# Side-chain edits in a nanobody against a Streptomyces peptidoglycan-binding protein

The target was a peptidoglycan-binding protein from Streptomyces, possibly a single domain of it: MLREGAGGPEVVELQERLRQLAVYPGPEDGRYDTDVRDAVARYQRTYGVAGDPVGVYGAPTRASLESRTQAP

The starting binder was a nanobody: QVQLQESGGGLVQAGGSLRLSCAASERSSGIIAAGWYRQAPGKEREFVAVINWEGNTFYADSVKGRFTISRDNAKNTVYLQMNSLKPEDTAVYYCAAGAWTSEGIGLYWGQGTQVTVSS

Predicted complex (target, then binder):
Amino acid sequence: MLREGAGGPEVVELQERLRQLAVYPGPEDGRYDTDVRDAVARYQRTYGVAGDPVGVYGAPTRASLESRTQAP
Amino acid sequence: QVQLQESGGGLVQAGGSLRLSCAASERSSGIIAAGWYRQAPGKEREFVAVINWEGNTFYADSVKGRFTISRDNAKNTVYLQMNSLKPEDTAVYYCAAGAWTSEGIGLYWGQGTQVTVSS
């Protein structure tokens, strides 16, 4: 589970996947900041993800995002 | 590689309308999602709207009800219809697309089109 304040390689992968869907325009810098949180929320709303808090990258959101994007 | 070309920007009076277009240069690359961002002078680039390949859309609260994103798959073009424009909508509008190409998958940007809304 990743949320605002998280960092590292898993956040880089998250950022790369969110960019593939045009919901995140920022850098792939490995920092889960407010821009990443907002992008996760946009993804969740656009693709109808339930089961995670808004803007939190938990297991349901990860499974959904990984199913429609390519690993970097 | 995918190149995106925006058009339709310009000067308009408050309350007016504009329609922005974003055409992709290479259709065989396949756009899987597209959106619009904007950047006003002295501000960070902000999200405006996104549409996925299934037609699901999401809008920033500041434009919801006034802007409509749509796409024409036959023309490989995404549109942003902007109604009830306000001076605070003044910005450079950028098209962004997630695409799969022979050179990779990623996020591609247009060069931007200026929208100026006068009071």

Residues were numbered sequentially along each chain, rather than by an antibody scheme. The site comprised the target's helical residues R19 to L21, R42, R45 to Y47 and R68, and its loop residues A22 to P25 and Q70. The binder's CDR1 loop lay against target L21, CDR2 against V23 and the R42 to Y47 helix, and CDR3 against R19, Q20, A22 and Q70. Its framework met target A22, P25 and R42.

All structures and binding outcomes were computed, and none was measured. Each trial edited the best design so far, termed the parent sequence, and was compared with it.

## Trial 1: E54->Y + F58->V + I105->E

In CDR2, E54 had no steady target contact and F58 rested against target R42 and R45. In CDR3, I105 touched target Q20 and Q70. As a result of the three edits, predicted affinity fell sharply, and the starting design was retained. The variant could not be placed reliably on the target, so no contact or single edit could be blamed.

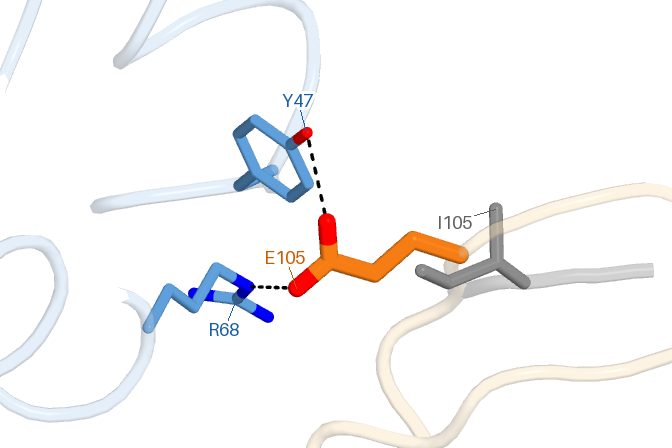
I105->E near target Y47 and R68, with the old binder laid onto the new pose, the old side chain in gray, the new one in orange and target residues in blue. Only one of the repeated predictions is pictured each time, with dashes for its possible hydrogen bonds; the text follows the consensus of the predictions, so the two can differ.

## Trial 2: I32->Y + N52->S + I105->H

I32 in CDR1 touched target L21, N52 in CDR2 touched target Y47, and binder I105 met target Q20 and Q70. According to the structural model, the edits increased binding, and all three were carried forward. Each new residue kept the same partners, while binder E54 gained a salt bridge to target R68 and binder F58 reached target T46. The benefit could not be assigned to any one edit.

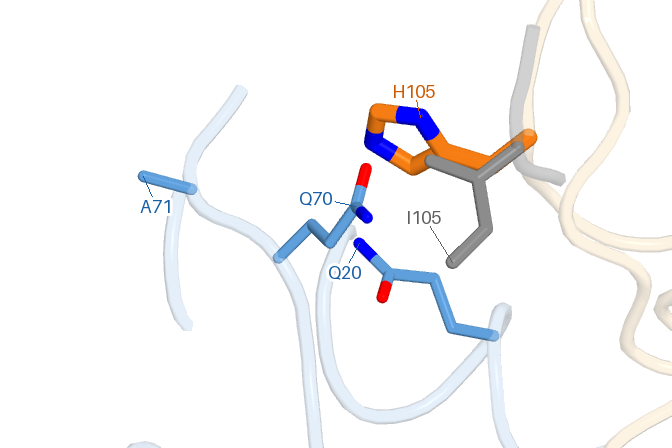
I105->H beside target Q20, Q70 and A71.

## Trial 3: W53->F

W53 in CDR2 made no lasting contact with the target. After its change to a smaller aromatic residue, the binder was predicted to bind tighter, and F53 joined the parent sequence. The phenylalanine had no steady partner either, and the newly acquired contacts with target R68 and T46 disappeared. The contacts did not explain the gain.

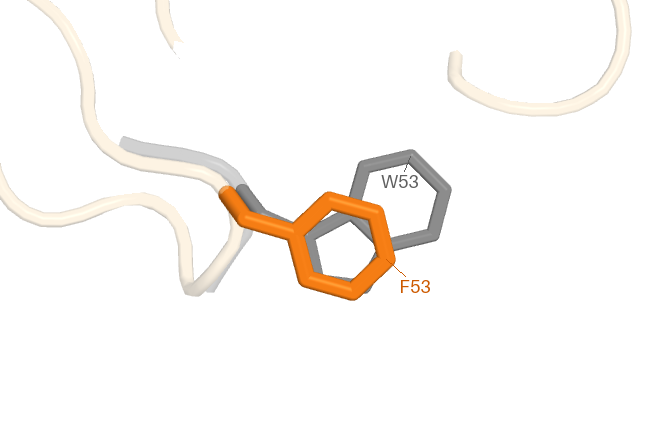
W53->F, with no target residue close enough to be drawn.

## Trial 4: F58->D

The ring of F58 in CDR2 lay against the target's helical arginines R42 and R45. As a result of the change to aspartate, computed affinity increased, and the edit was kept. D58 touched both arginines and formed a salt bridge with target R45, while binder V50 reached target R42. A carboxylate probably complemented this positive patch better than a neutral ring.

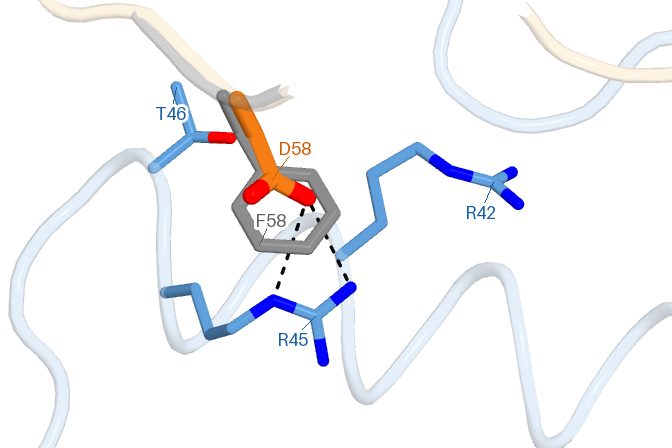
F58->D beside target R42, R45 and T46.

## Trial 5: S52->Y

The small S52 in CDR2 sat against target Y47. In the structural model, tyrosine greatly decreased binding, so serine stayed. Y52 touched target L21, V23, T46 and Y47, and binder E54 gained a hydrogen bond to that Y47. However, binder V50 and D58 lost packing against target R42 and R45, respectively. Despite its wider reach, the bulky ring may have displaced CDR2.

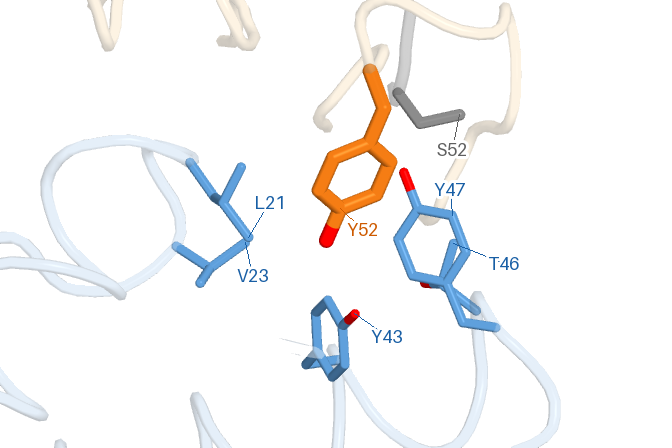
S52->Y among target L21, V23, Y43, T46 and Y47.

## Trial 6: L107->E

L107 in CDR3 lay across target R19, A22 and P25. After the change to glutamate, the binder was expected to bind more loosely, and the edit was dropped. E107 formed a salt bridge with target R19, but lost the other partners and came near the negatively charged target E28. Repulsion and lost nonpolar packing plausibly outweighed the new ion pair.

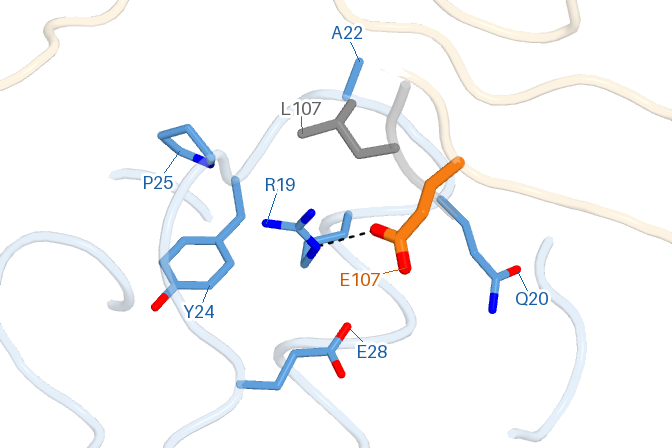
L107->E near target R19, A22, P25 and E28.

## Trial 7: A33->H

A33 in CDR1 touched target L21. As a result of the change to histidine, predicted affinity dropped steeply, and alanine was retained. H33 kept that contact and hydrogen-bonded to target Y47, as did binder E54. The added bonds did not account for the loss, but a polar ring may have been costly to fit where a methyl group had sat.

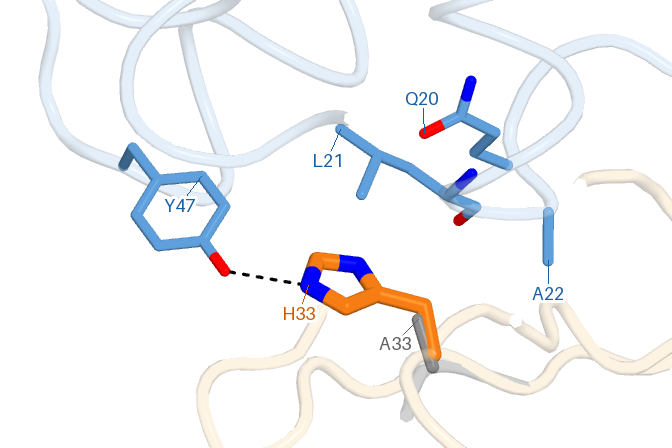
A33->H beside target Q20, L21, A22 and Y47.

## Trial 8: D58->L

D58 in CDR2 touched target R42 and formed a salt bridge with target R45. According to the structural model, leucine decreased binding, leaving the parent sequence unchanged. L58 still reached both arginines but could not pair with their charge, and binder V50 lost target R42. Aspartate's advantage over both leucine and phenylalanine suggested that charge mattered more here than nonpolar surface.

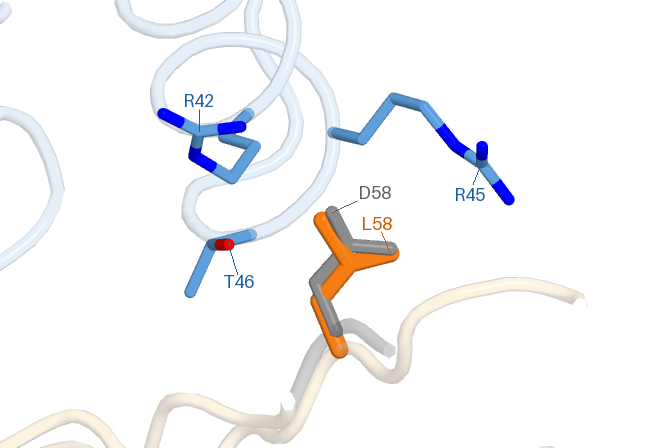
D58->L beside target R42, R45 and T46.

## Trial 9: N56->H + G98->S + W100->Y

N56 in CDR2 touched target T46. In CDR3, G98 only grazed target R19, Q20 and A22, and W100 brushed target Q20, R68 and Q70. After these edits, the binder was predicted to bind more loosely, and none was kept. H56 stayed against target T46, S98 hydrogen-bonded to the backbone of target Q20, and Y100 met target Q70, which binder H105 no longer touched. Competition for Q70 was one possible cause, although the edits were not tested separately.

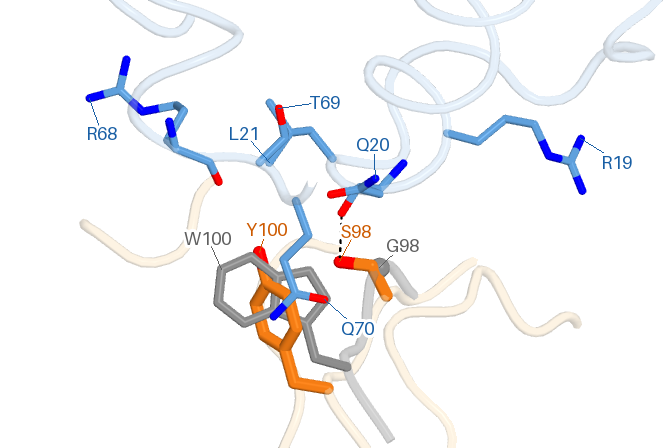
G98->S + W100->Y near target R19, Q20, R68 and Q70.

## Trial 10: Y32->I + V50->T + S52->P

Y32 in CDR1 touched target L21. In CDR2, V50 met target A22, V23 and R42, and S52 met target Y47. As a result of the edits, modelled affinity decreased, and the parent sequence stood. I32 kept target L21 and P52 touched target T46 and Y47, but T50 only skimmed the surface. Binder D58 lost target R42, and binder E44 approached the like-charged target D35. Poorer nonpolar packing at binder position 50 may have contributed, though its effect was not isolated.

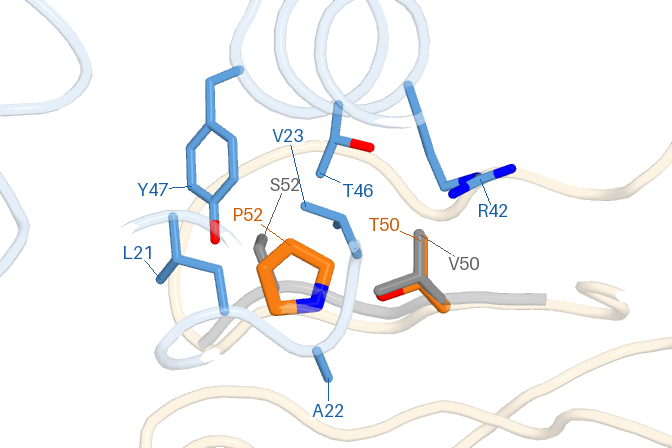
V50->T + S52->P near target A22, V23, R42, T46 and Y47.

## Trial 11: S52->D

S52 in CDR2 presented a small, neutral side chain to target Y47. According to the structural model, aspartate reduced binding severely, and it was not adopted. D52 hydrogen-bonded to that tyrosine, while binder N56 shifted from target T46 to Y47 and binder V50 lost target R42. Partly burying a charge may have cost more than the bond returned. Together with S52->Y, this suggested little tolerance for charge or bulk.

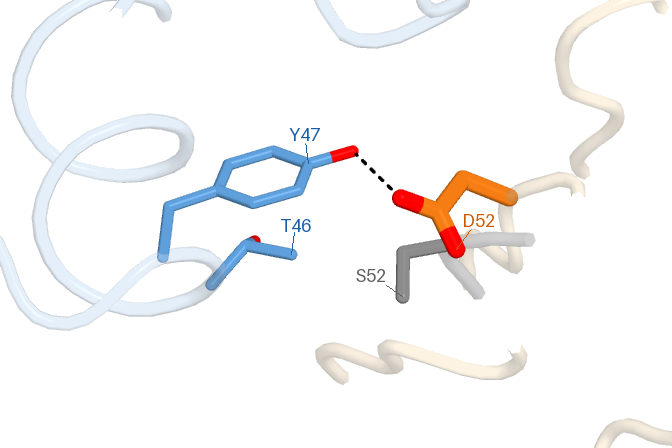
S52->D beside target T46 and Y47.

## Trial 12: H105->I

H105 in CDR3 lay against target Q20 and Q70. After the return to the starting isoleucine, the binder was expected to bind tighter, and this variant became the parent sequence. I105 kept both partners and hydrogen-bonded through its backbone to target Q70. Framework Y37 gained a hydrogen bond to the backbone of target V23, although binder D58 lost target R42. The branched aliphatic side chain perhaps seated CDR3 better, implying that the gain in trial 2 came from one or both of the other edits.

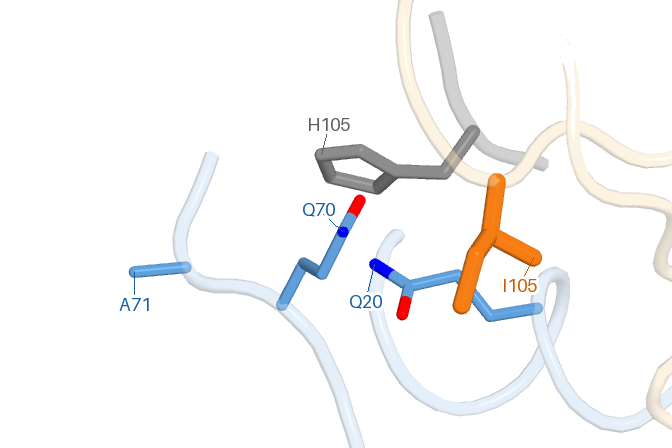
H105->I beside target Q20, Q70 and A71.

## Trial 13: I105->Y

I105 in CDR3 touched target Q20 and Q70, with a backbone hydrogen bond to the latter. As a result of the change to tyrosine, predicted affinity decreased, and isoleucine stayed. Y105 hydrogen-bonded to the backbone of target Q20 but lost Q70, and binder Y37 lost its bond to target V23. Like histidine, this ring seemed to fit the two glutamines less well than isoleucine.

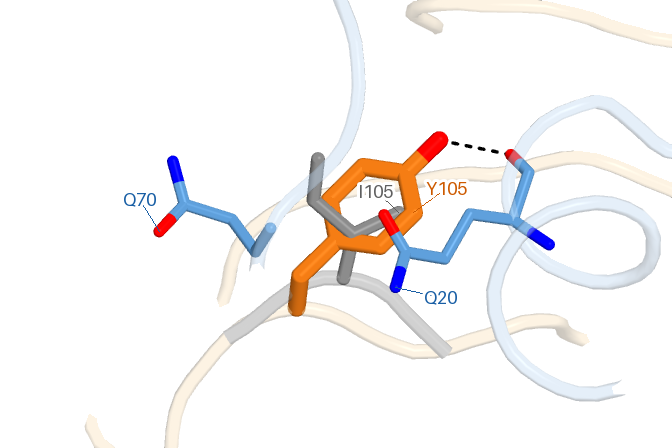
I105->Y beside target Q20 and Q70.

## Trial 14: Y32->W + S52->Y + I105->D

Binder Y32 touched target L21 and, in this parent sequence, hydrogen-bonded to the backbone of target R68. Binder S52 met target Y47, and binder I105 met target Q20 and Q70. In the structural model, the edits greatly decreased binding, and all were discarded. No dependable arrangement of the complex emerged. S52->Y had been very unfavorable alone and was a plausible contributor, but the other edits' shares were unknown.

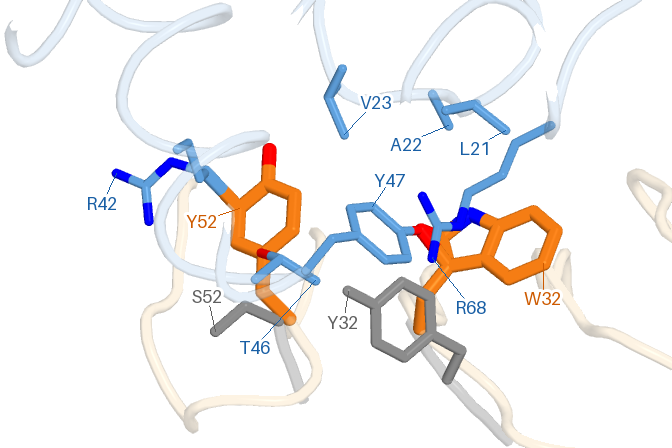
Y32->W + S52->Y near target L21, V23, T46, Y47 and R68, with the old binder laid onto the new pose.

## Trial 15: Y32->Q + A33->M + L107->V

Y32 and A33 in CDR1 both touched target L21, with Y32 also bonded to the backbone of target R68. L107 in CDR3 met target R19 and A22. After the edits, the binder was predicted to bind far more loosely, and the parent sequence was retained. Q32 traded target R68 for hydrogen bonds to target Y47, and V107 added target Q20. M33 extended to target V23, T46 and Y47, while binder V50 lost V23. Crowding at binder position 33 would agree with A33->H, but was not isolated here.

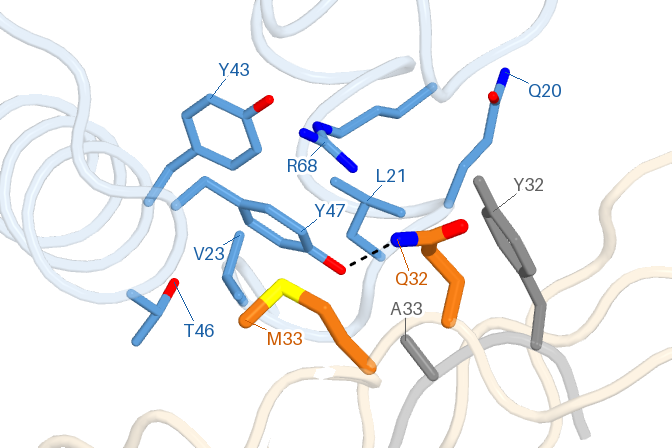
Y32->Q + A33->M among target L21, V23, T46, Y47 and R68.

## Trial 16: I105->E

I105 in CDR3 offered a nonpolar side chain to target Q20 and Q70. As a result of the change to glutamate, computed affinity decreased, and the edit was not kept. E105 touched only target Q70, without the backbone hydrogen bond, and binder Y37 lost its bond to target V23. Added CDR2 contacts with target A22 and R42 apparently did not compensate. The carboxylate probably gained little beside neutral glutamines while giving up isoleucine's packing.

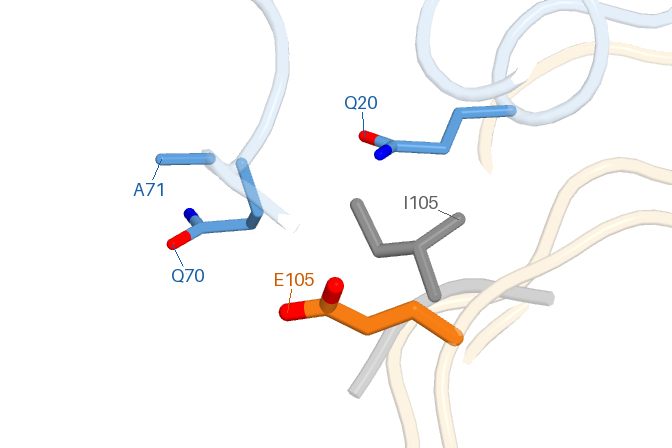
I105->E beside target Q20, Q70 and A71.

## The resulting design and the target's preferences

The best design was that of trial 12: QVQLQESGGGLVQAGGSLRLSCAASERSSGIYAAGWYRQAPGKEREFVAVISFEGNTDYADSVKGRFTISRDNAKNTVYLQMNSLKPEDTAVYYCAAGAWTSEGIGLYWGQGTQVTVSS

It differed from the start by I32->Y + N52->S + W53->F + F58->D and was predicted to bind far better, with a confidently modelled interface.

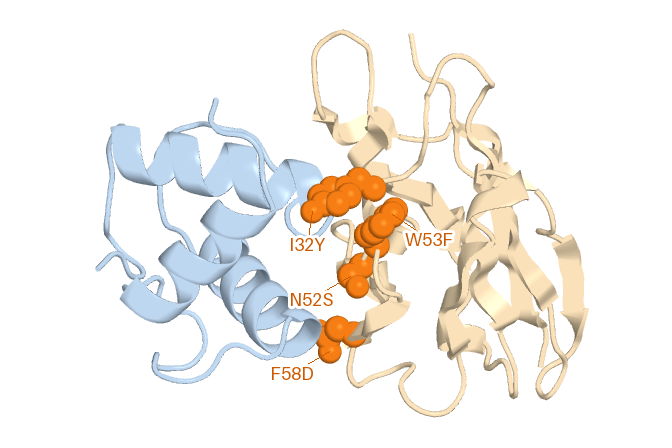
The final complex, with the target in pale blue, the binder in pale orange and side chains that differ from the start as orange spheres.

The predictions favored an acidic residue at binder position 58, paired with target R45, and small residues at binder positions 33 and 52: alanine against target L21 and serine against target Y47. In CDR3 they favored aliphatic side chains, with I105 against target Q20 and Q70 and L107 against target R19 and A22. Phenylalanine was preferred to tryptophan at binder position 53, for no evident structural reason.

Binder Y32, V50 and N56 also carried the interface, chiefly at target L21, V23 and T46 respectively, but were only edited in combinations. The framework was never varied. Its Y37 hydrogen-bonded to the backbone of target A22 and V23, its R45 and W109 met target P25, and its F47 met target R42.

The predictions disfavored bulk at binder positions 33 and 52, acidic residues at 52, 105 and 107, and rings at 105. Several variants gained hydrogen bonds or a salt bridge yet lost predicted affinity. What the models appeared to favor was a side chain that fitted its space, with charge placed only where the surrounding target residues complemented it.